Interviewer: What surface does this minibinder cover on its target, a DUF771 domain-containing protein from Lactobacillaceae?

The target sequence is: MEATLDEQDYQVIADKVLQQIRKEYDLVPKGYQKQEFDKWVGIKEFAQSLPVVKDKEWVRSFILSLPAFKNWVINLNAGSGYPTRINKTQGLRWIEEHKSEINWHRALKDKGDE

The starting binder is: NKKKKKGKDFPFGYPDDDDMTTYEMIEYLVRHATYYFVKNYKKAKSPKEKKKLFNLYIERIKKLRELAKANQ

Modelled complex:
């Protein structure tokens, strides 16, 4: 029997997934204050907040792909209009702690040489 | 950038440029991924393609669960 999905199906699926995630982890309820320590932003705002001015593709290629960012970035290179979200609070703290170790002069064409 | 915007018909609200808490971000991304999974699943013409879409969706949800755990 072939299952046919419609709009009601995606809402039910999404609600069940969210219910499980919310039951497993202590997340702030929908609509709560945005002012705590975690602020998730797009790549434009994150890039603009760096100590060195870089365009979005440089930041994606050399910063957001780092292992340290594994839990602070989602949808990196996901395609199909999936938005990249970055934990600005944690990401900038890490950048400040490690900025002298980052090669800010690396060119995008050189990424494949490593 | 006007022509690069995708998901403008996405019914669940938050624009890509809004700041989000972890709670808001997880809800947004789960609903976004589920919406496009169902949409693409309905358009798929073979069982093999449907299975590939389902496996991709499961992996996306798995990553979101890991993200929720790491940022709770």
């Amino acid at each position: 029997m072939e299952a046919t999905l419609d709009e009601q199906d995606y809402q039910v699926i999404a609600d069940k997934v969210l219910q499980q995630i919310r039951k497993e982890y202590d997340l702030v309820p929908k609509g709560y204050q945005k002012q705590e320590f975690d602020k998730w932003v797009g790549i434009k705002e994150f890039a603009q907040s760096l100590p060195v001015v870089k365009d979005k593709e440089w930041v994606r290629s050399f910063i957001l792909s780092l292992p340290a960012f594994k839990n602070w970035v989602i949808n990196l290179n996901a395609g199909s209009g999936y938005p990249t979200r970055i934990n600005k609070t944690q990401g900038l703290r890490w950048i400040e702690e490690h900025k002298s170790e980052i090669n800010w002069h690396r060119a995008l064409k050189d990424k494949g040489d490593e | 950038n006007k022509k690069k915007k995708k998901g403008k018909d996405f019914p669940f609200g938050y624009p890509d440029d809004d700041d989000m808490t972890t709670y808001e971000m997880i809800e947004y991304l789960v609903r976004h991924a589920t919406y496009y999974f169902v949409k693409n699943y309905k358009k798929a013409k073979s069982p093999k393609e449907k299975k590939k879409l389902f496996n991709l969706y499961i992996e996306r949800i798995k990553k979101l669960r890991e993200l929720a755990k790491a940022n709770q």

Designer: The binder's two helices lie along a target helix bearing Y10, I13, V17, L18 and I21, and across target loops carrying W40, I74, Y82 and P83. Much of that surface is hydrophobic, with charged residues alongside. Every binding outcome here is inferred from predicted structures, and nothing is measured.

Interviewer: What happens with M25→F, in the binder's first helix?

Designer: Predicted affinity is about the same. Methionine rests against target W40 and R85, and phenylalanine keeps both while reaching I74. Elsewhere, binder H32 loses its hydrogen bond to the backbone of target G81. The site appears to accept either hydrophobic side chain, and the starting design remains the current lead.

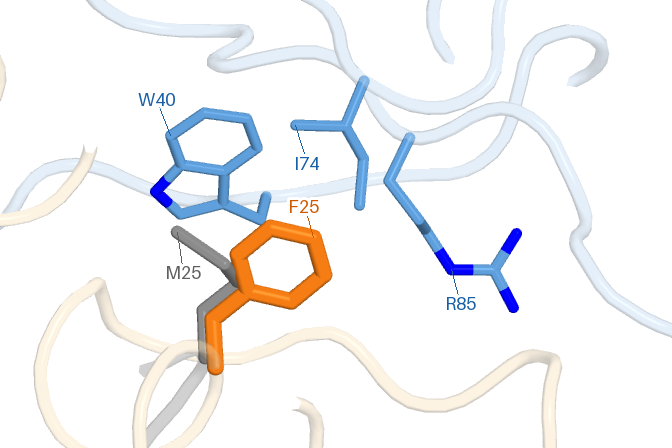
Binder M25→F beside target W40, I74 and R85, with the old side chain gray, the new one orange and target residues blue. Throughout, dashed lines are the polar contacts of just the one model drawn; the text goes by what most predictions agree on, which may be fewer bonds.

Interviewer: And L67→I, in the second helix?

Designer: It is predicted to strengthen binding greatly, and this candidate becomes the current lead. Both side chains touch target W40, N71 and I74. Elsewhere, binder L29 gains target R85 and binder F12 leaves target Y10. Isoleucine branches closer to the backbone and may fit this spot more snugly, but the contacts alone don't explain so large a gain.

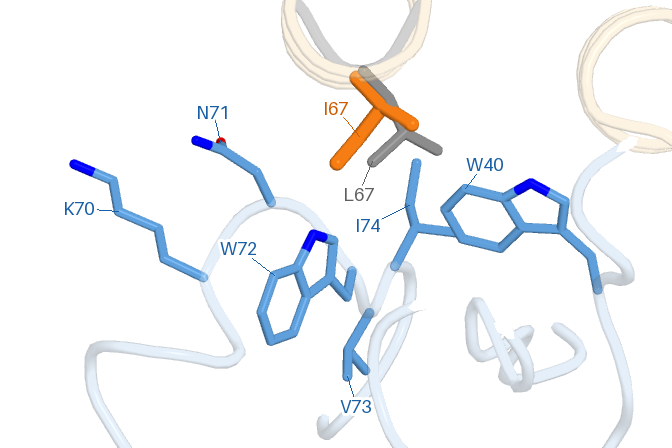
Binder L67→I with target W40, N71, I74 and their neighbors.

Interviewer: With I67 carried forward, what does T34→S do in the first helix?

Designer: The modelled interaction is essentially unchanged, so threonine stays. It meets target Y10, I13 and A14, whereas serine, a methyl group smaller, reaches only A14. That extra hydrophobic contact seems dispensable.

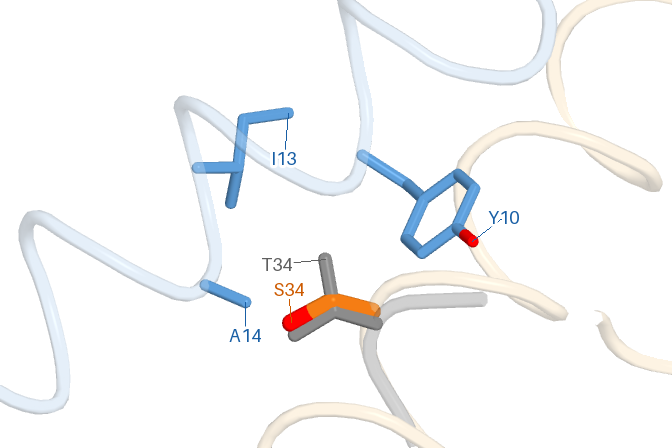
Binder T34→S with target Y10, I13 and A14.

Interviewer: How about R60→E, a charge reversal in the second helix?

Designer: Predicted affinity is much lower. Arginine lies against target Y82, while glutamate loses that contact and only grazes target N75. A long, positive side chain suits an aromatic ring, and a shorter, negative one probably cannot stand in for it. The edit is dropped.

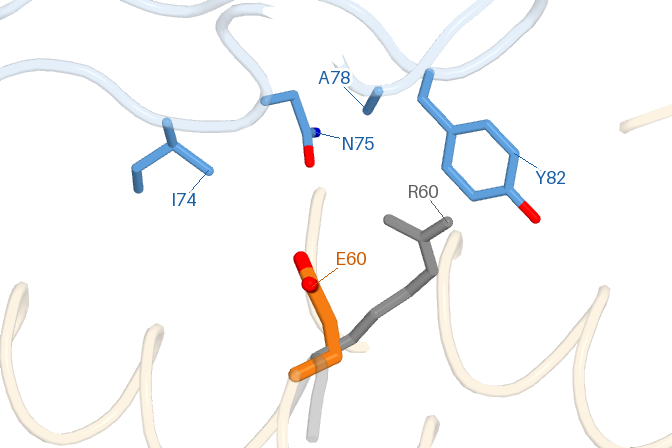
Binder R60→E near target I74, N75, A78 and Y82.

Interviewer: What about T22→K, where the first helix begins?

Designer: It is predicted to weaken binding sharply, and is rejected. Threonine hydrogen-bonds to target W40. With lysine, the model cannot place the binder reliably, so the new contacts are uncertain. A long, charged side chain may be a poor substitute for a compact hydroxyl-bearing one.

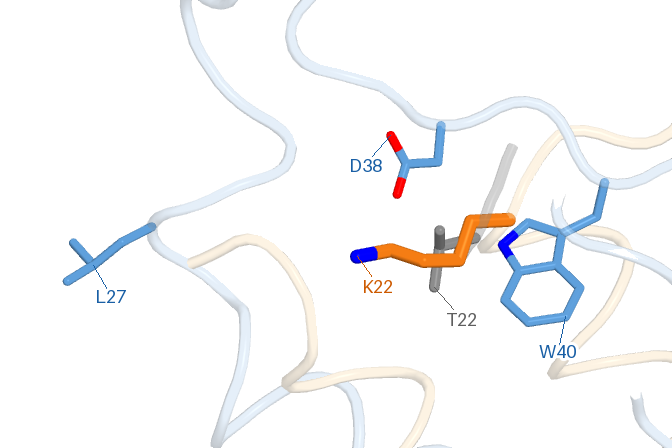
Binder T22→K with target L27, D38 and W40.

Interviewer: What comes of L64→R, in the second helix?

Designer: The modelled interaction gets much weaker. Leucine sits against target I74, but arginine finds no stable partner. Binder Y28 and L29 also lose target P83, and L29 loses target R85. A charge in this hydrophobic patch likely unsettles the surrounding packing, so leucine stays.

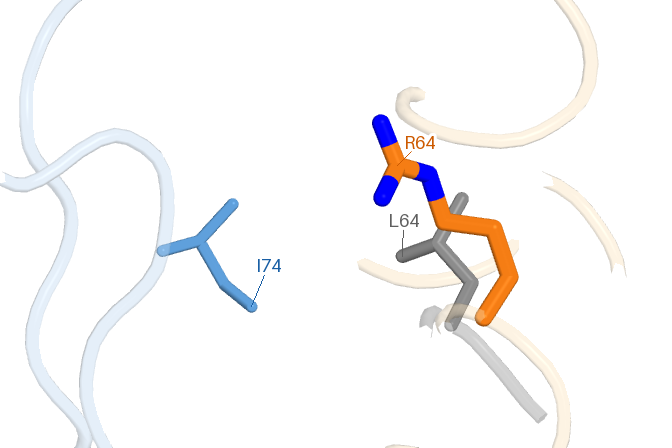
Binder L64→R beside target I74.

Interviewer: And I26→R, in the first helix?

Designer: That is expected to reduce affinity, and it isn't kept. Arginine still touches target I21, as isoleucine does, but nearby contacts shift. Binder T21 loses target F37, binder Y23 loses its packing with target R22 and V28, and binder T22 picks up target Q35. I infer that a compact hydrophobic residue seats this end of the helix better.

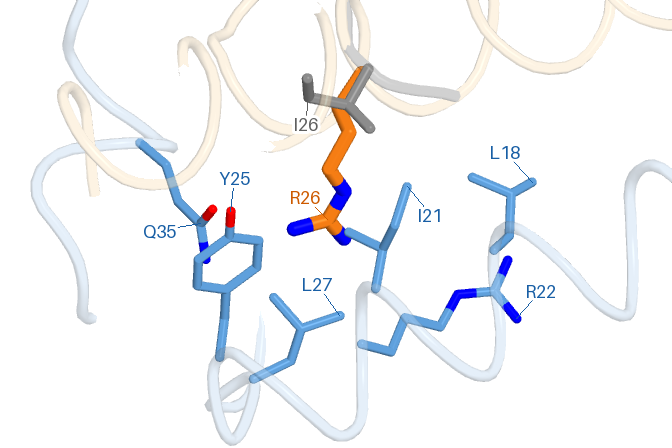
Binder I26→R among target L18, I21, R22, Y25, L27 and Q35.

Interviewer: What does N1→I do, at the binder's N-terminus?

Designer: Predicted affinity hardly moves, and the current lead stands. Neither residue makes lasting contact with the target, so the added hydrophobic group has no evident partner. Binder L29 loses target R85 here at no clear cost, which cautions against crediting that contact for the earlier gain with I67.

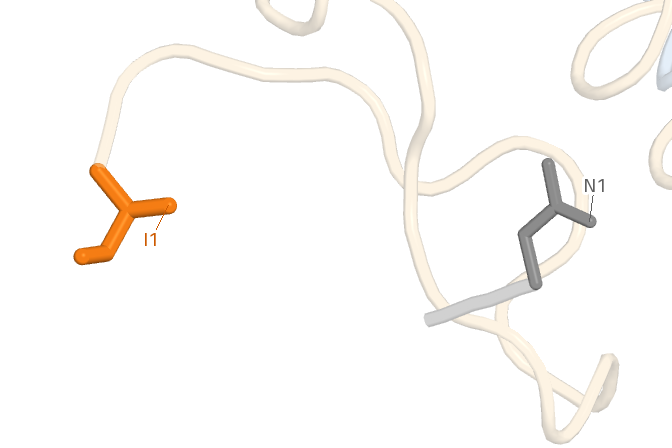
Binder N1→I, with the old binder laid onto the new pose and no target residue close enough to draw.

Interviewer: How does D19→Q fare, in the loop before the first helix?

Designer: It is expected to leave affinity about level. Aspartate forms a salt bridge with target K39 but sits near the negative target E45. Glutamine gives up the bridge, touches target V41 and hydrogen-bonds to E45. Losing an attraction while relieving a repulsion may be an even trade, and aspartate stays.

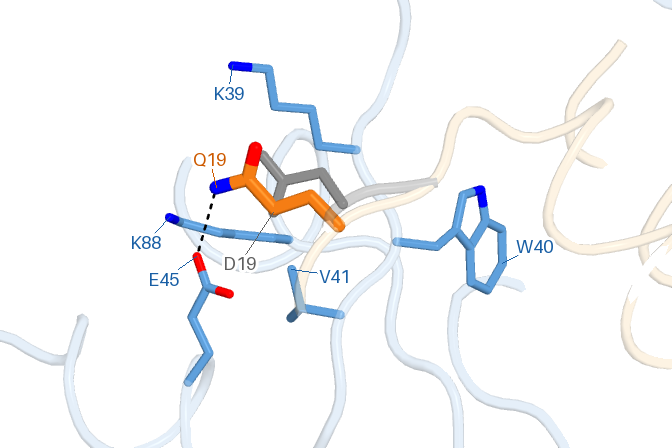
Binder D19→Q with target K39, W40, V41, E45 and K88.

Interviewer: And V38→L, further along the first helix?

Designer: The modelled interaction is about as strong as before. Valine contacts target L5 and Y10, and the longer leucine adds I13. However, binder Y57 loses that same I13, and binder Y41 loses L5. The extra bulk seems merely to redistribute packing, and it isn't adopted.

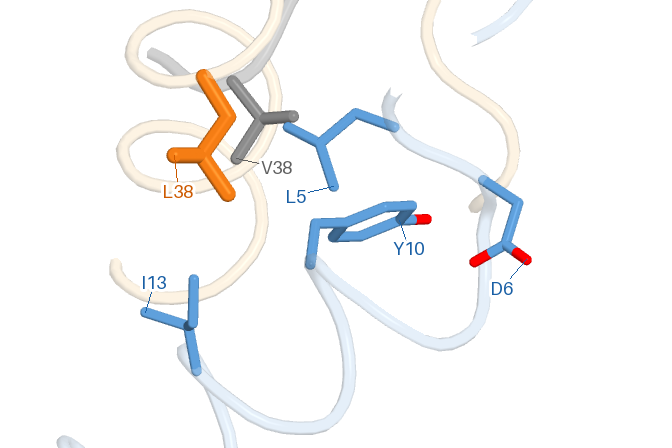
Binder V38→L with target L5, D6, Y10 and I13.

Interviewer: What follows from H32→N, midway along that helix?

Designer: Predicted affinity is higher, making this candidate the current lead. Histidine hydrogen-bonds to the backbone of target G81 and leans on target Y82 and P83. Asparagine keeps the hydrogen bond without the packing. Its smaller amide may satisfy the backbone with less crowding, though the contacts don't establish that.

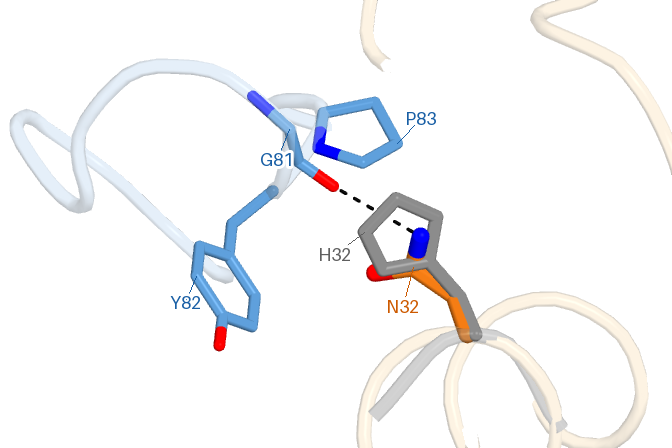
Binder H32→N with target G81, Y82 and P83.

Interviewer: With I67 and N32 in place, what about T22→F?

Designer: This is expected to reduce affinity substantially, so threonine stays. Phenylalanine lies against target L27 and W40 but cannot make threonine's hydrogen bond to W40. The backbone hydrogen bond between binder M20 and target W40 also disappears, as do binder T21's contact with target F37 and binder L29's with target P83. Together with the lysine result, this suggests the position needs a small hydrogen-bonding side chain.

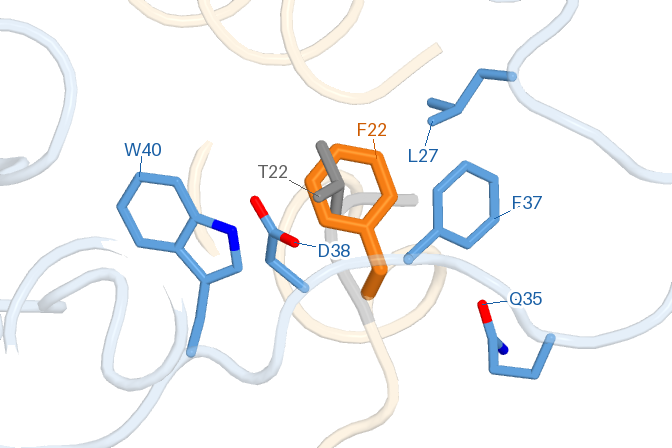
Binder T22→F among target L27, Q35, F37, D38 and W40.

Interviewer: And next door, Y23→K?

Designer: There is no appreciable change in predicted affinity, and the current lead stands. Tyrosine hydrogen-bonds to target R22 and nestles against R22, L27 and V28, while lysine holds none of them. Binder D18 gains a backbone hydrogen bond to target R85, which might compensate. Even a well-connected residue can apparently be replaceable.

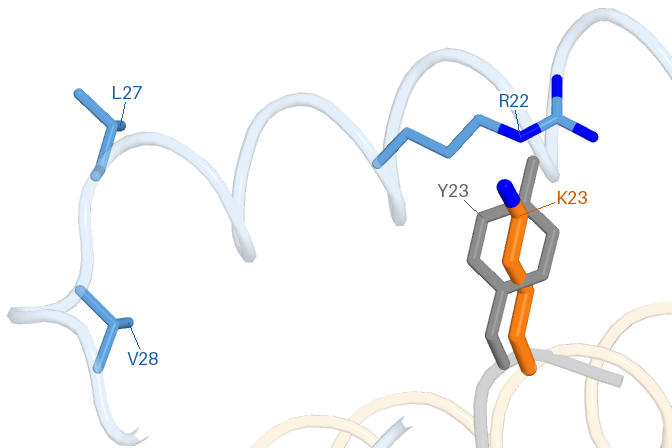
Binder Y23→K with target R22, L27 and V28.

Interviewer: What does K6→F do, in the N-terminal loop?

Designer: The modelled interaction stays much the same, and lysine is retained. In the current lead it has no consistent target contact, and phenylalanine finds none either. As at binder position 1, hydrophobicity without a partner seems to add nothing.

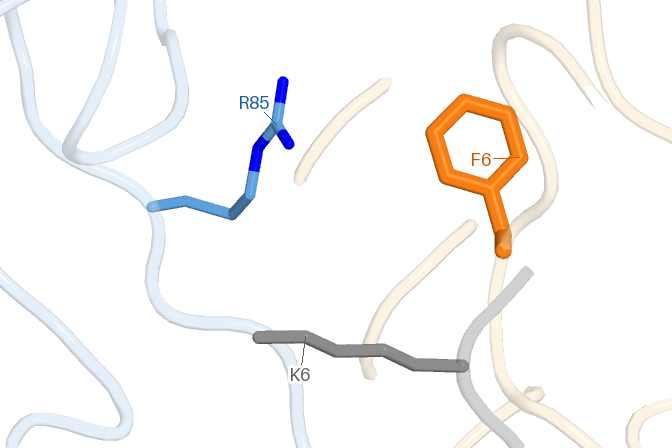
Binder K6→F with target R85, the old binder laid onto the new pose.

Interviewer: How about Y35→F, in the first helix?

Designer: It is predicted to leave binding largely unaltered, so tyrosine stays. Both rings rest on target Y10, suggesting the hydroxyl is unnecessary. Nearby, binder K42 swaps contact with target D6 for a hydrogen bond to the backbone of target L5.

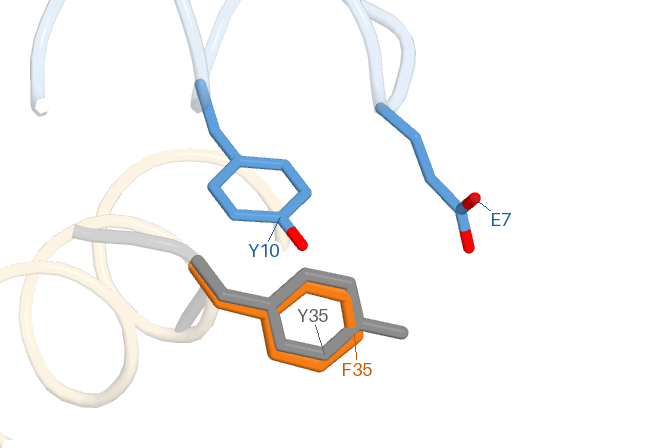
Binder Y35→F with target E7 and Y10.

Interviewer: Back in the loop, what happens with D19→P?

Designer: Predicted affinity is similar, and the edit isn't carried forward. Proline only brushes target K39, W40, V41 and E45. Like glutamine, it removes both the salt bridge to K39 and the repulsion from E45, which fits the idea that those roughly cancel.

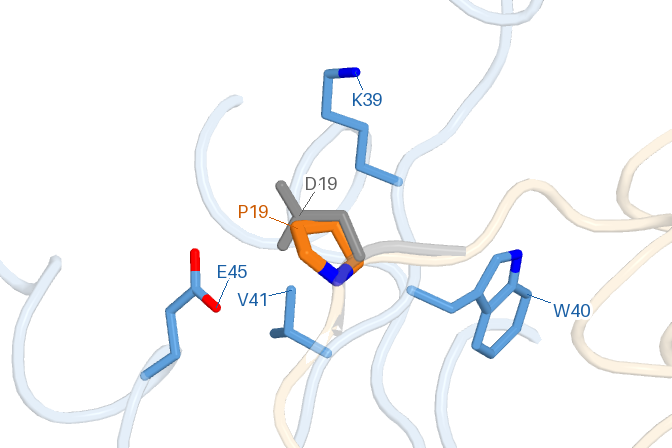
Binder D19→P with target K39, W40, V41 and E45.

Interviewer: And N32→M, in the first helix?

Designer: The modelled interaction gets weaker, so asparagine stays. Methionine touches target P83 but gives up the hydrogen bond to the G81 backbone, and binder Y36 loses target Y82. Histidine and asparagine both make that bond, so this spot probably rewards a polar group, preferably a compact one.

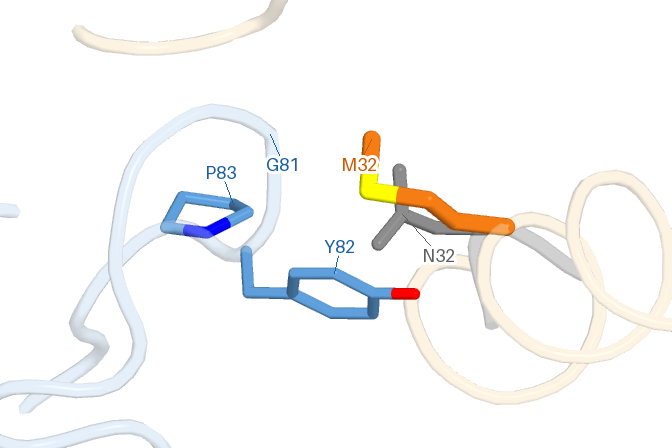
Binder N32→M with target G81, Y82 and P83.

Interviewer: Which design comes out best overall?

Designer: The one carrying L67→I and H32→N. Its predicted affinity is much higher than the starting design's, and its interface is modelled with confidence.

Its sequence is: NKKKKKGKDFPFGYPDDDDMTTYEMIEYLVRNATYYFVKNYKKAKSPKEKKKLFNLYIERIKKLREIAKANQ

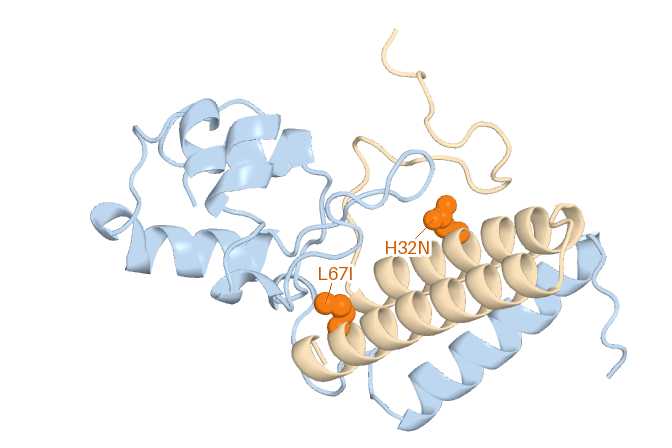
The final complex, with the target pale blue, the binder pale orange and the side chains that differ from the start as orange spheres.

Interviewer: So what does this target want from a binder?

Designer: The predictions favor aliphatic side chains at binder positions 26, 64 and 67: isoleucine against target I21, leucine against target I74, and isoleucine beside target W40 and N71. They favor small polar residues where the target offers a hydrogen bond, with threonine at 22 for target W40 and asparagine at 32 for the target G81 backbone. Arginine at 60 suits target Y82.

Binder L29, V30 and I61 extend the modelled hydrophobic contact, and binder E27, R31 and R65 form salt bridges with target R22, D15 and E24, though no edit tests them. Binder positions 1, 6, 19, 23, 25, 34, 35 and 38 tolerate the substitutions tried, without a predicted gain.

The predictions argue against arginine at 26 or 64, glutamate at 60, large side chains at 22, and trading the hydrogen bond at 32 for hydrophobic contact.